Interviewer: The target is a polyketide cyclase from Asticcacaulis.

Target sequence: MAGVETTKGSYGHSREASVDVAATPDLVFAHMDDQSKLGSHMEKPSMMMMGGRMTYEFDAAKGQAVGSVIKMGGGFLGVKLSVEEVITVHDPPRRKVWETCGQSQILIIGAYRMGFEITPAKGGSHLRVFIDYNHLTTFFGGILSLCFASIYARWCVSQMASDARRAFLPRLKPVAD

Starting minibinder sequence: MDINELFAILMKIAVLIMIEAEKNGGGPSPETLEVLEEIMELMEEMLDLQDREEEEEEDEEDEEERR

Co-folded model of the target and the binder:
């Protein structure tokens, strides 16, 4: 009977990254919106979970509709990690937002709201990736929690933005493997 | 080897240190705090370096578009 606890209202901290992408807003949104590839790599590390081994569980909408839930779980050195996210905005090709919901157990960053916004620009699109978040006061305490959460948040948004930009470079570099 | 992989490893090390400090109570020692601060500084430098590389790539694209 423990009720579902939703995080409403303000988050105390924010990070964002912006890039110009050489693709139309429709193409950029489709790239950012494809959650099904995460499900096919059940062991692929999540940046929000420190790159540990993660399991993903999608509902029927696969994270591509408002109200769709993505459940992520895993373990790190005997600590159970779990995060549920719900899509709160899905407005192709312009904007998608999701946030933590339910009872989540995470290590570095607290509850968050994350998303991206795409606007037309000369040569393609302008992409902004953001995360609004709280830090964990019970795990790291004080200033350490704030500093590490900030570093992690910056890494998350920067990687999402950079990955999108590189996916659409006009002079695509061969993948050297 | 890859800077993103190194960043993830450093973050894991910091989390391990903090988990052990939490298990023992009292938080990290002053010596442990010094190490954590050095890890944070290195991670910030790595993020700054990555941002600079991204800016250089964008500048090159903008220059070509203007030609």
């Amino acid at each position: 009977m423990a009720g579902v606890e939703t995080t409403k209202g303000s988050y105390g901290h924010s990070r964002e990254a912006s890039v110009d992408v050489a693709a139309t807003p429709d193409l950029v949104f489709a790239h950012m919106d494809d959650q099904s590839k995460l499900g096919s790599h059940m062991e692929k590390p999540s940046m929000m979970m420190m790159g540990g081994r993660m399991t993903y569980e999608f509902d029927a909408a696969k994270g591509q509709a408002v109200g769709s839930v993505i459940k992520m779980g895993g373990g790190f050195l005997g600590v159970k990690l779990s995060v549920e996210e719900v899509i709160t905005v899905h407005d192709p090709p312009r904007r998608k937002v999701w946030e933590t919901c339910g009872q989540s157990q995470i290590l570095i960053i607290g509850a968050y709201r994350m998303g991206f916004e795409i606007t037309p620009a000369k040569g393609g699109s302008h992409l902004r990736v953001f995360i609004d978040y709280n830090h964990l006061t019970t795990f790291f305490g004080g200033i350490l929690s704030l500093c590490f959460a900030s570093i992690y948040a910056r890494w998350c948004v920067s990687q999402m933005a950079s990955d999108a930009r590189r996916a659409f470079l006009p002079r695509l570099k061969p993948v050297a493997d | 080897m890859d800077i993103n992989e190194l960043f993830a490893i450093l973050m894991k090390i910091a989390v391990l240190i903090m988990i052990e400090a939490e298990k023992n109570g009292g938080g990290p020692s002053p010596e442990t705090l010094e190490v954590l601060e050095e890890i944070m500084e290195l991670m910030e430098e790595m993020l700054d370096l990555q941002d600079r590389e991204e800016e250089e790539e964008e500048d090159e694209e903008d220059e070509e578009e203007r030609r």

All structures and binding outcomes here are computed predictions, with no measurements behind them.

What happens with the binder edits M1S and V15P?

Designer: Predicted affinity falls sharply, so the starting design remains our reference. In the binder's first helix, Val15 rests against target Met50 and Phe76, while binder Met1 has no lasting contact. The variant cannot be placed reliably on the target. Proline is the likelier cause, since it lacks the backbone NH that a helix needs for hydrogen bonding.

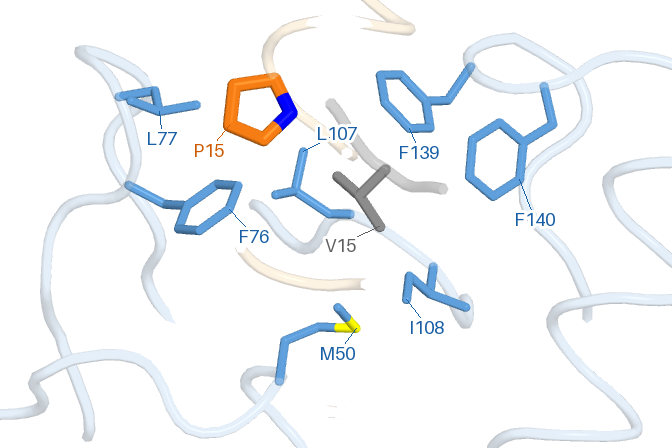
V15P overlaid on the reference pose near target Met50 and Phe76, with the old side chain gray, the new one orange and target residues blue. Only one of the repeated predictions is pictured each time, with dashes for its possible hydrogen bonds; the discussion ignores those that don't recur across predictions.

Interviewer: How about N4F with E65A?

Designer: This variant underperforms in silico. Binder Asn4, early in the first helix, hydrogen-bonds to target Gln159. Phenylalanine lies against target Trp155 and Gln159 but cannot make that bond, which may explain the loss. Binder position 65 makes no steady contact in either form.

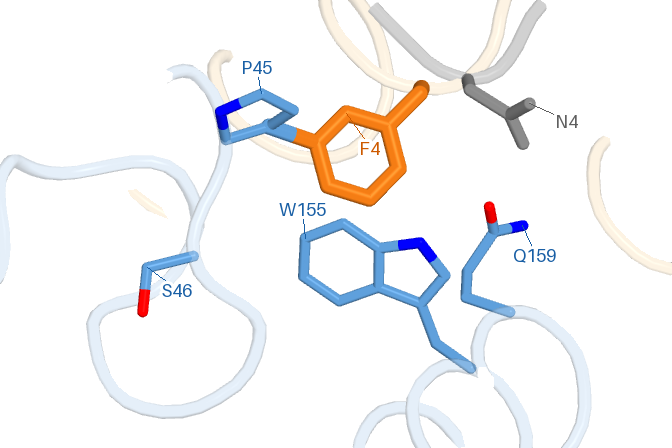
N4F beside target Trp155 and Gln159.

Interviewer: And V15P paired with M40A?

Designer: Predicted affinity is far lower, and no dependable binding arrangement emerges. In the reference, Met40 of the binder's second helix touches target Cys147, Phe148 and Ile151. Shortening it could matter, but both variants carrying V15P fare very badly, which points toward the proline.

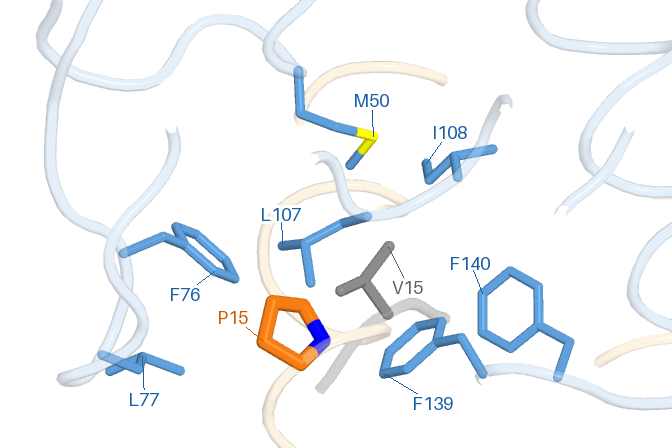
V15P superimposed on the reference pose, with target Met50, Phe76 and Leu77.

Interviewer: What do A14K and L47M do?

Designer: They lower predicted affinity greatly and leave the binder's placement uncertain. Binder Ala14 sits against target Phe148, where a long, charged lysine would probably fit poorly. Binder Leu47, in the second helix, contacts target Ile151, Arg154 and Trp155. Methionine seems the milder edit, but the two effects cannot be separated.

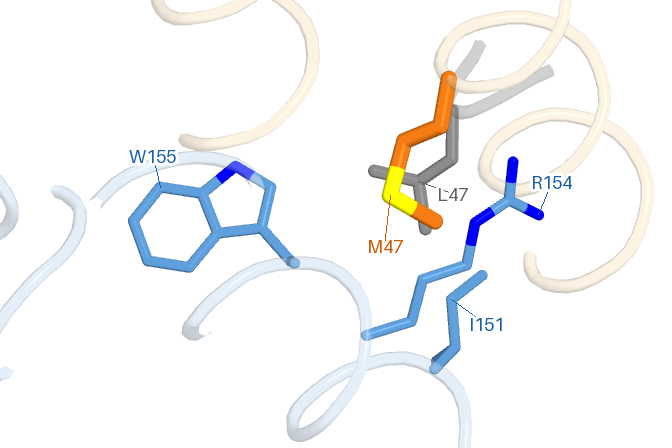
L47M with target Ile151, Arg154 and Trp155.

Interviewer: What about L36F and D51L, both in the second helix?

Designer: Predicted affinity falls. Binder Leu36 touches target Phe148, and phenylalanine reaches target Leu144 as well. Nearby packing shifts, with binder Met18 trading target Leu144 for Phe148 and binder Met11 losing target Ile108. Meanwhile, replacing binder Asp51 removes a salt bridge to target Arg154 and puts no contact in its place. Either the bulk or the lost charge could be responsible.

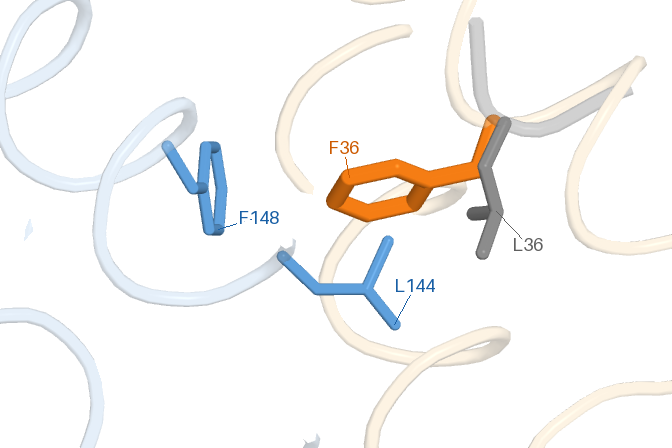
L36F next to target Leu144 and Phe148.

Interviewer: How do A8S and I19M fare in the first helix?

Designer: Predicted affinity is essentially unchanged, so neither is kept. Binder Ala8 only grazes target Trp155, and serine is similarly peripheral. Binder Met19 reaches target Phe76 and Leu77, where isoleucine has no steady partner, but the added contact brings the pair no evident benefit.

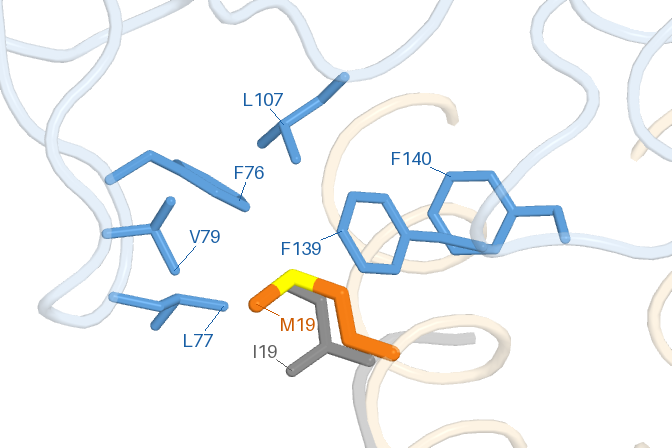
I19M near target Phe76 and Leu77.

Interviewer: And L16R with L47P?

Designer: That variant underperforms badly in silico, with no trustworthy model of the complex. Binder Leu16 normally meets target Leu77, a hydrophobic partner poorly suited to arginine's charge. Proline at binder position 47 probably distorts the second helix where it meets target Ile151, Arg154 and Trp155. Both edits may do harm.

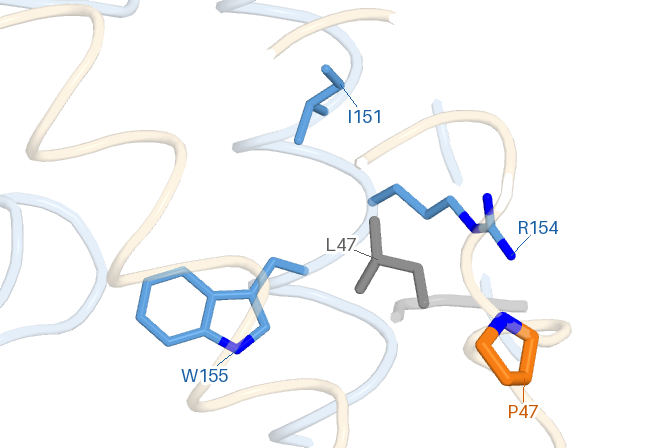
L47P laid onto the reference pose beside target Ile151, Arg154 and Trp155.

Interviewer: What comes of M40A with E61A?

Designer: Predicted affinity rises, and this variant becomes the reference. Binder Ala40 keeps methionine's contact with target Phe148 but gives up target Cys147 and Ile151. Binder Ala61 loses glutamate's salt bridge to target Arg165 and only brushes target Leu169. These contacts don't explain the gain. Alanine's strong helix preference might help, though neither edit can take the credit alone. M40A is tolerated here, which adds to the suspicion about V15P.

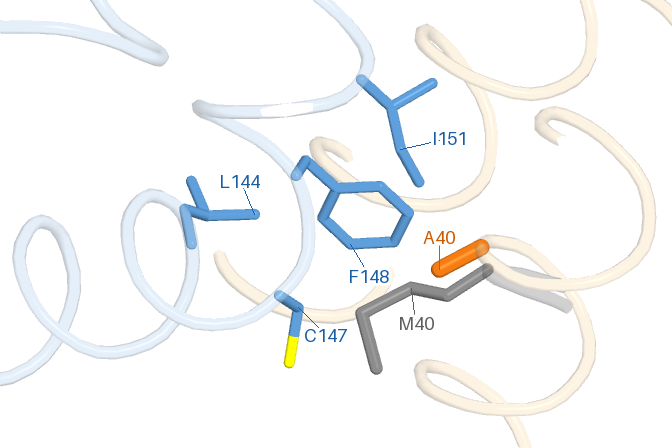
M40A with target Cys147, Phe148 and Ile151.

Interviewer: From that reference, what do M11H and P28H give?

Designer: A much lower predicted affinity. Binder Met11, in the first helix, nestles among target Ile108, Phe148 and Tyr152. Histidine touches target Met48 and Ile108 but loses both aromatic partners. In the binder's loop, Pro28 rests on target Ile143, while histidine there finds no steady contact. Both sites plausibly prefer nonpolar side chains.

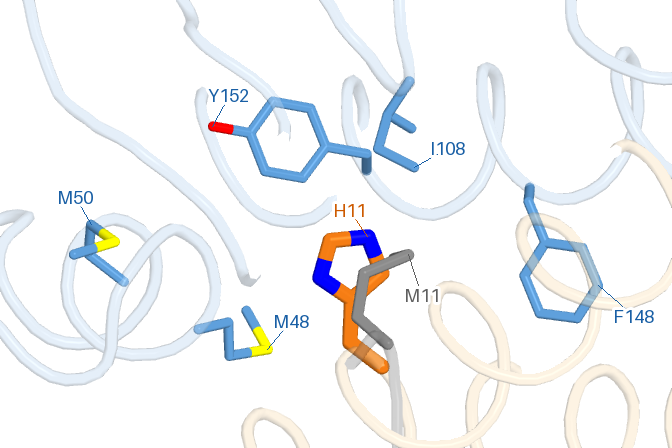
M11H among target Met48, Ile108, Phe148 and Tyr152.

Interviewer: How does N4S with L36I compare?

Designer: It underperforms the reference in silico. In this reference, binder Asn4 hydrogen-bonds to target Trp155 and Gln159, whereas serine merely rests against the tryptophan. Isoleucine at binder position 36 retains target Phe148 and adds Cys147. Both replacements for Asn4 lose hydrogen bonding, suggesting that it matters, although each comes with a second edit.

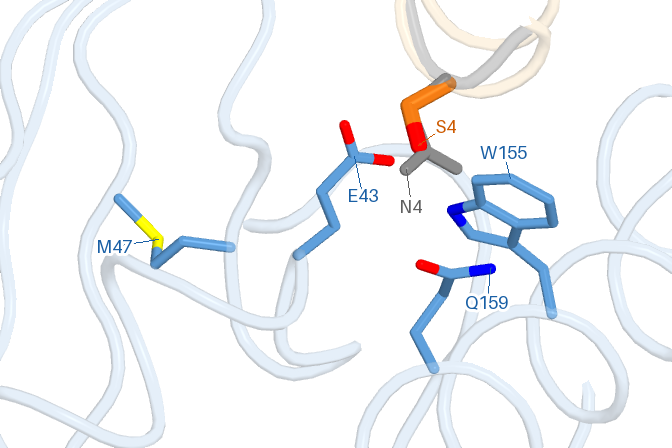
N4S near target Trp155 and Gln159.

Interviewer: What about E5M and E22K?

Designer: Predicted affinity holds about level, and the reference stays. In the binder's first helix, Glu5 touches target Pro45, a contact methionine drops. Binder position 22 leans on target Phe140 as either glutamate or lysine, so that contact may depend more on the side chain's carbon stem than on its charge.

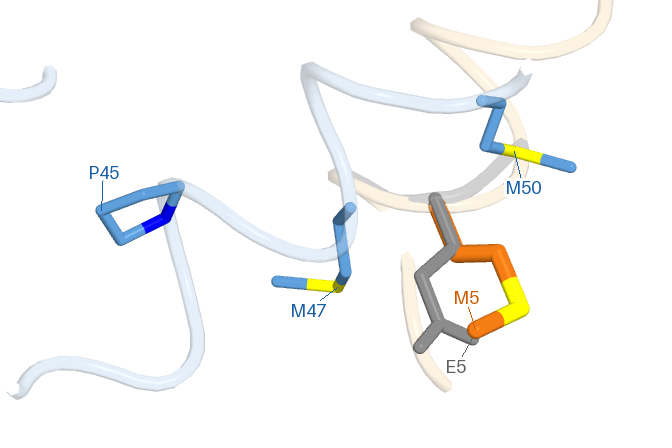
E5M with target Pro45, Met47 and Met50.

Interviewer: And E58V together with D62R?

Designer: This variant outperforms in silico, and both edits join the reference. Far along the second helix, binder Glu58 only skims target Arg165, while valine settles against it. Binder position 62 has no steady contact before or after. Elsewhere, binder Asn4, Glu44 and Glu54 gain packing on target Trp155, Ile151 and Ser162, respectively, while binder Glu57 loses its salt bridge to target Arg165. Better packing or less repulsion within this very acidic helix could contribute, but neither edit is tested alone.

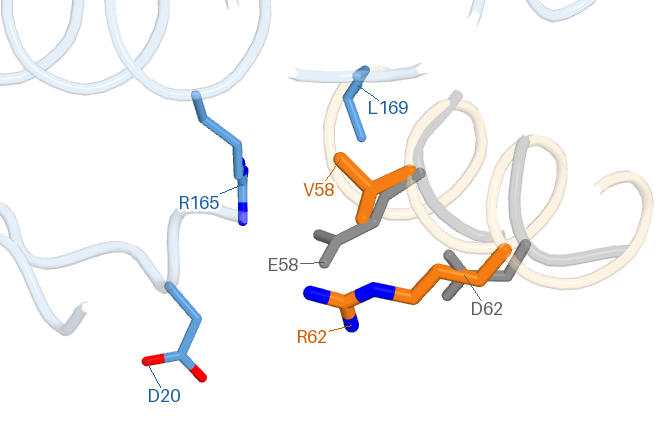
E58V and D62R with target Asp20, Arg165 and Leu169.

Interviewer: What is the effect of A8G and P28K?

Designer: Predicted affinity is lower. In the current reference, binder Ala8 contacts target Met48, whereas glycine makes only glancing contact with target Pro45 and Met49. Lysine at binder position 28 keeps proline's partner, target Ile143, and adds target Phe139. Glycine may loosen the helix and losing proline may loosen the loop, so flexibility is a possible cost of either edit.

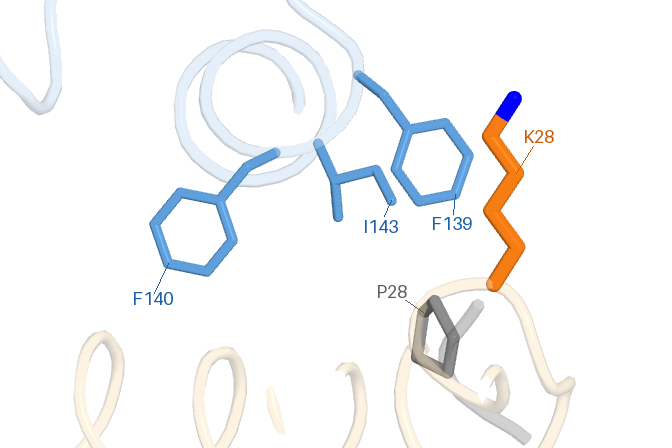
P28K beside target Phe139, Phe140 and Ile143.

Interviewer: How about E41R and D51E?

Designer: There is little change in predicted affinity, and neither carries forward. Binder position 41 has no steady target partner either way. Glutamate at binder position 51 preserves aspartate's salt bridge to target Arg154. Set beside the weaker prediction for the variant with D51L, this suggests that charge matters more than length there.

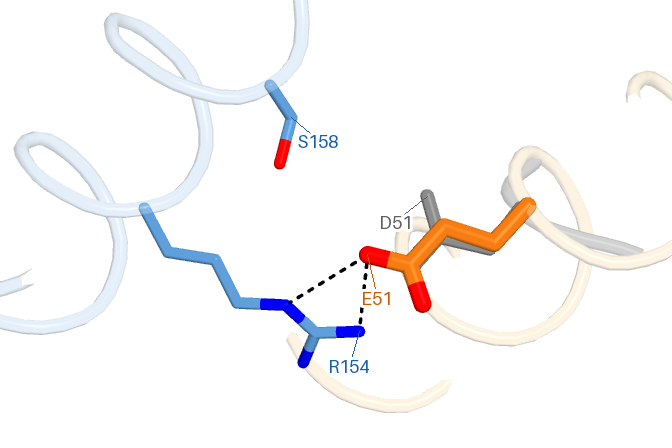
D51E near target Arg154 and Ser158.

Interviewer: What do E57L and E65L do?

Designer: They leave predicted affinity about the same, so the reference stands. Binder Glu57 forms a salt bridge with target Arg166, while leucine only brushes that residue and target Leu172. Binder Glu65 rests on target Pro170, and its replacement just grazes target Arg171. These contacts toward the helix's end appear dispensable, unless the edits offset each other.

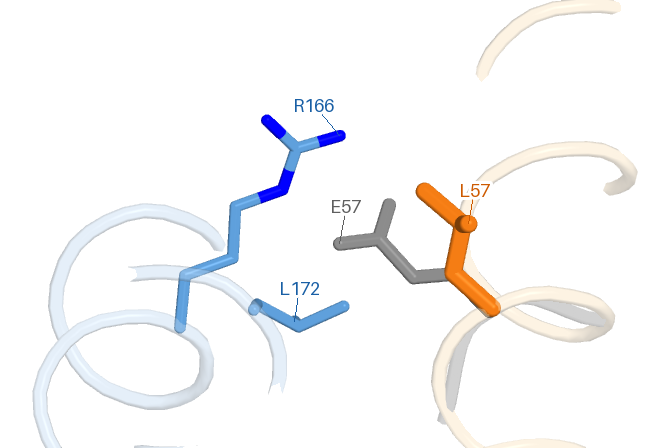
E57L with target Arg166 and Leu172.

Interviewer: Which design comes out best overall?

Designer: The one carrying M40A, E58V, E61A and D62R. Its predicted affinity is far higher than the starting design's, and its interface is modelled with confidence.

Final sequence: MDINELFAILMKIAVLIMIEAEKNGGGPSPETLEVLEEIAELMEEMLDLQDREEEEEVDEAREEERR

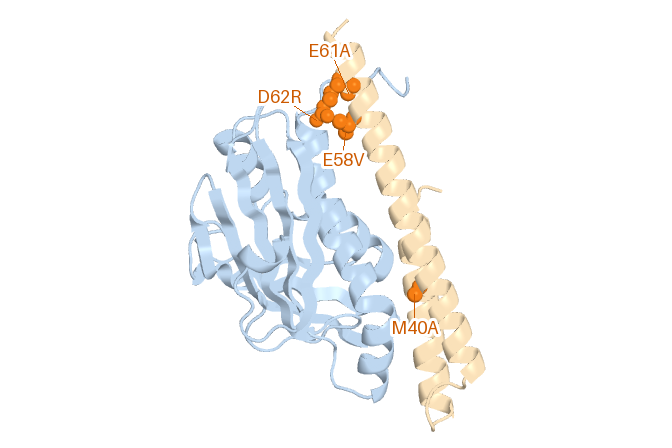
The whole final complex, with the target pale blue, the binder pale orange and the side chains from M40A, E58V, E61A and D62R as orange spheres.

Interviewer: So what does this target want from a binder?

Designer: The predictions favor two intact helices presenting a hydrophobic face, though paired edits make each position's preference an inference. Target Phe148 is central, surrounded by binder Met11, Ala14, Leu36, Ile39, Ala40 and Met43, and a small side chain suffices at position 40. Binder Val15 and Leu16 cover target Phe76 and Leu77, binder Met18 and Pro28 meet target Ile143, and binder Phe7 and Leu47 lie against target Ile151 and Trp155.

Around that face, they favor asparagine at binder position 4 for hydrogen bonds to target Trp155 and Gln159, and an acidic side chain at position 51, which joins binder Glu44 and Asp48 around target Arg154. Binder Glu54 and Glu55 pair with target Arg165, yet the helix's far end does better with fewer acids, carrying valine at 58, alanine at 61 and arginine at 62.

The predictions argue against proline within either helix, and against charged or polar replacements at binder positions 11, 14 and 16. More tentatively, they favor keeping Pro28 and Leu36 and avoiding glycine at position 8.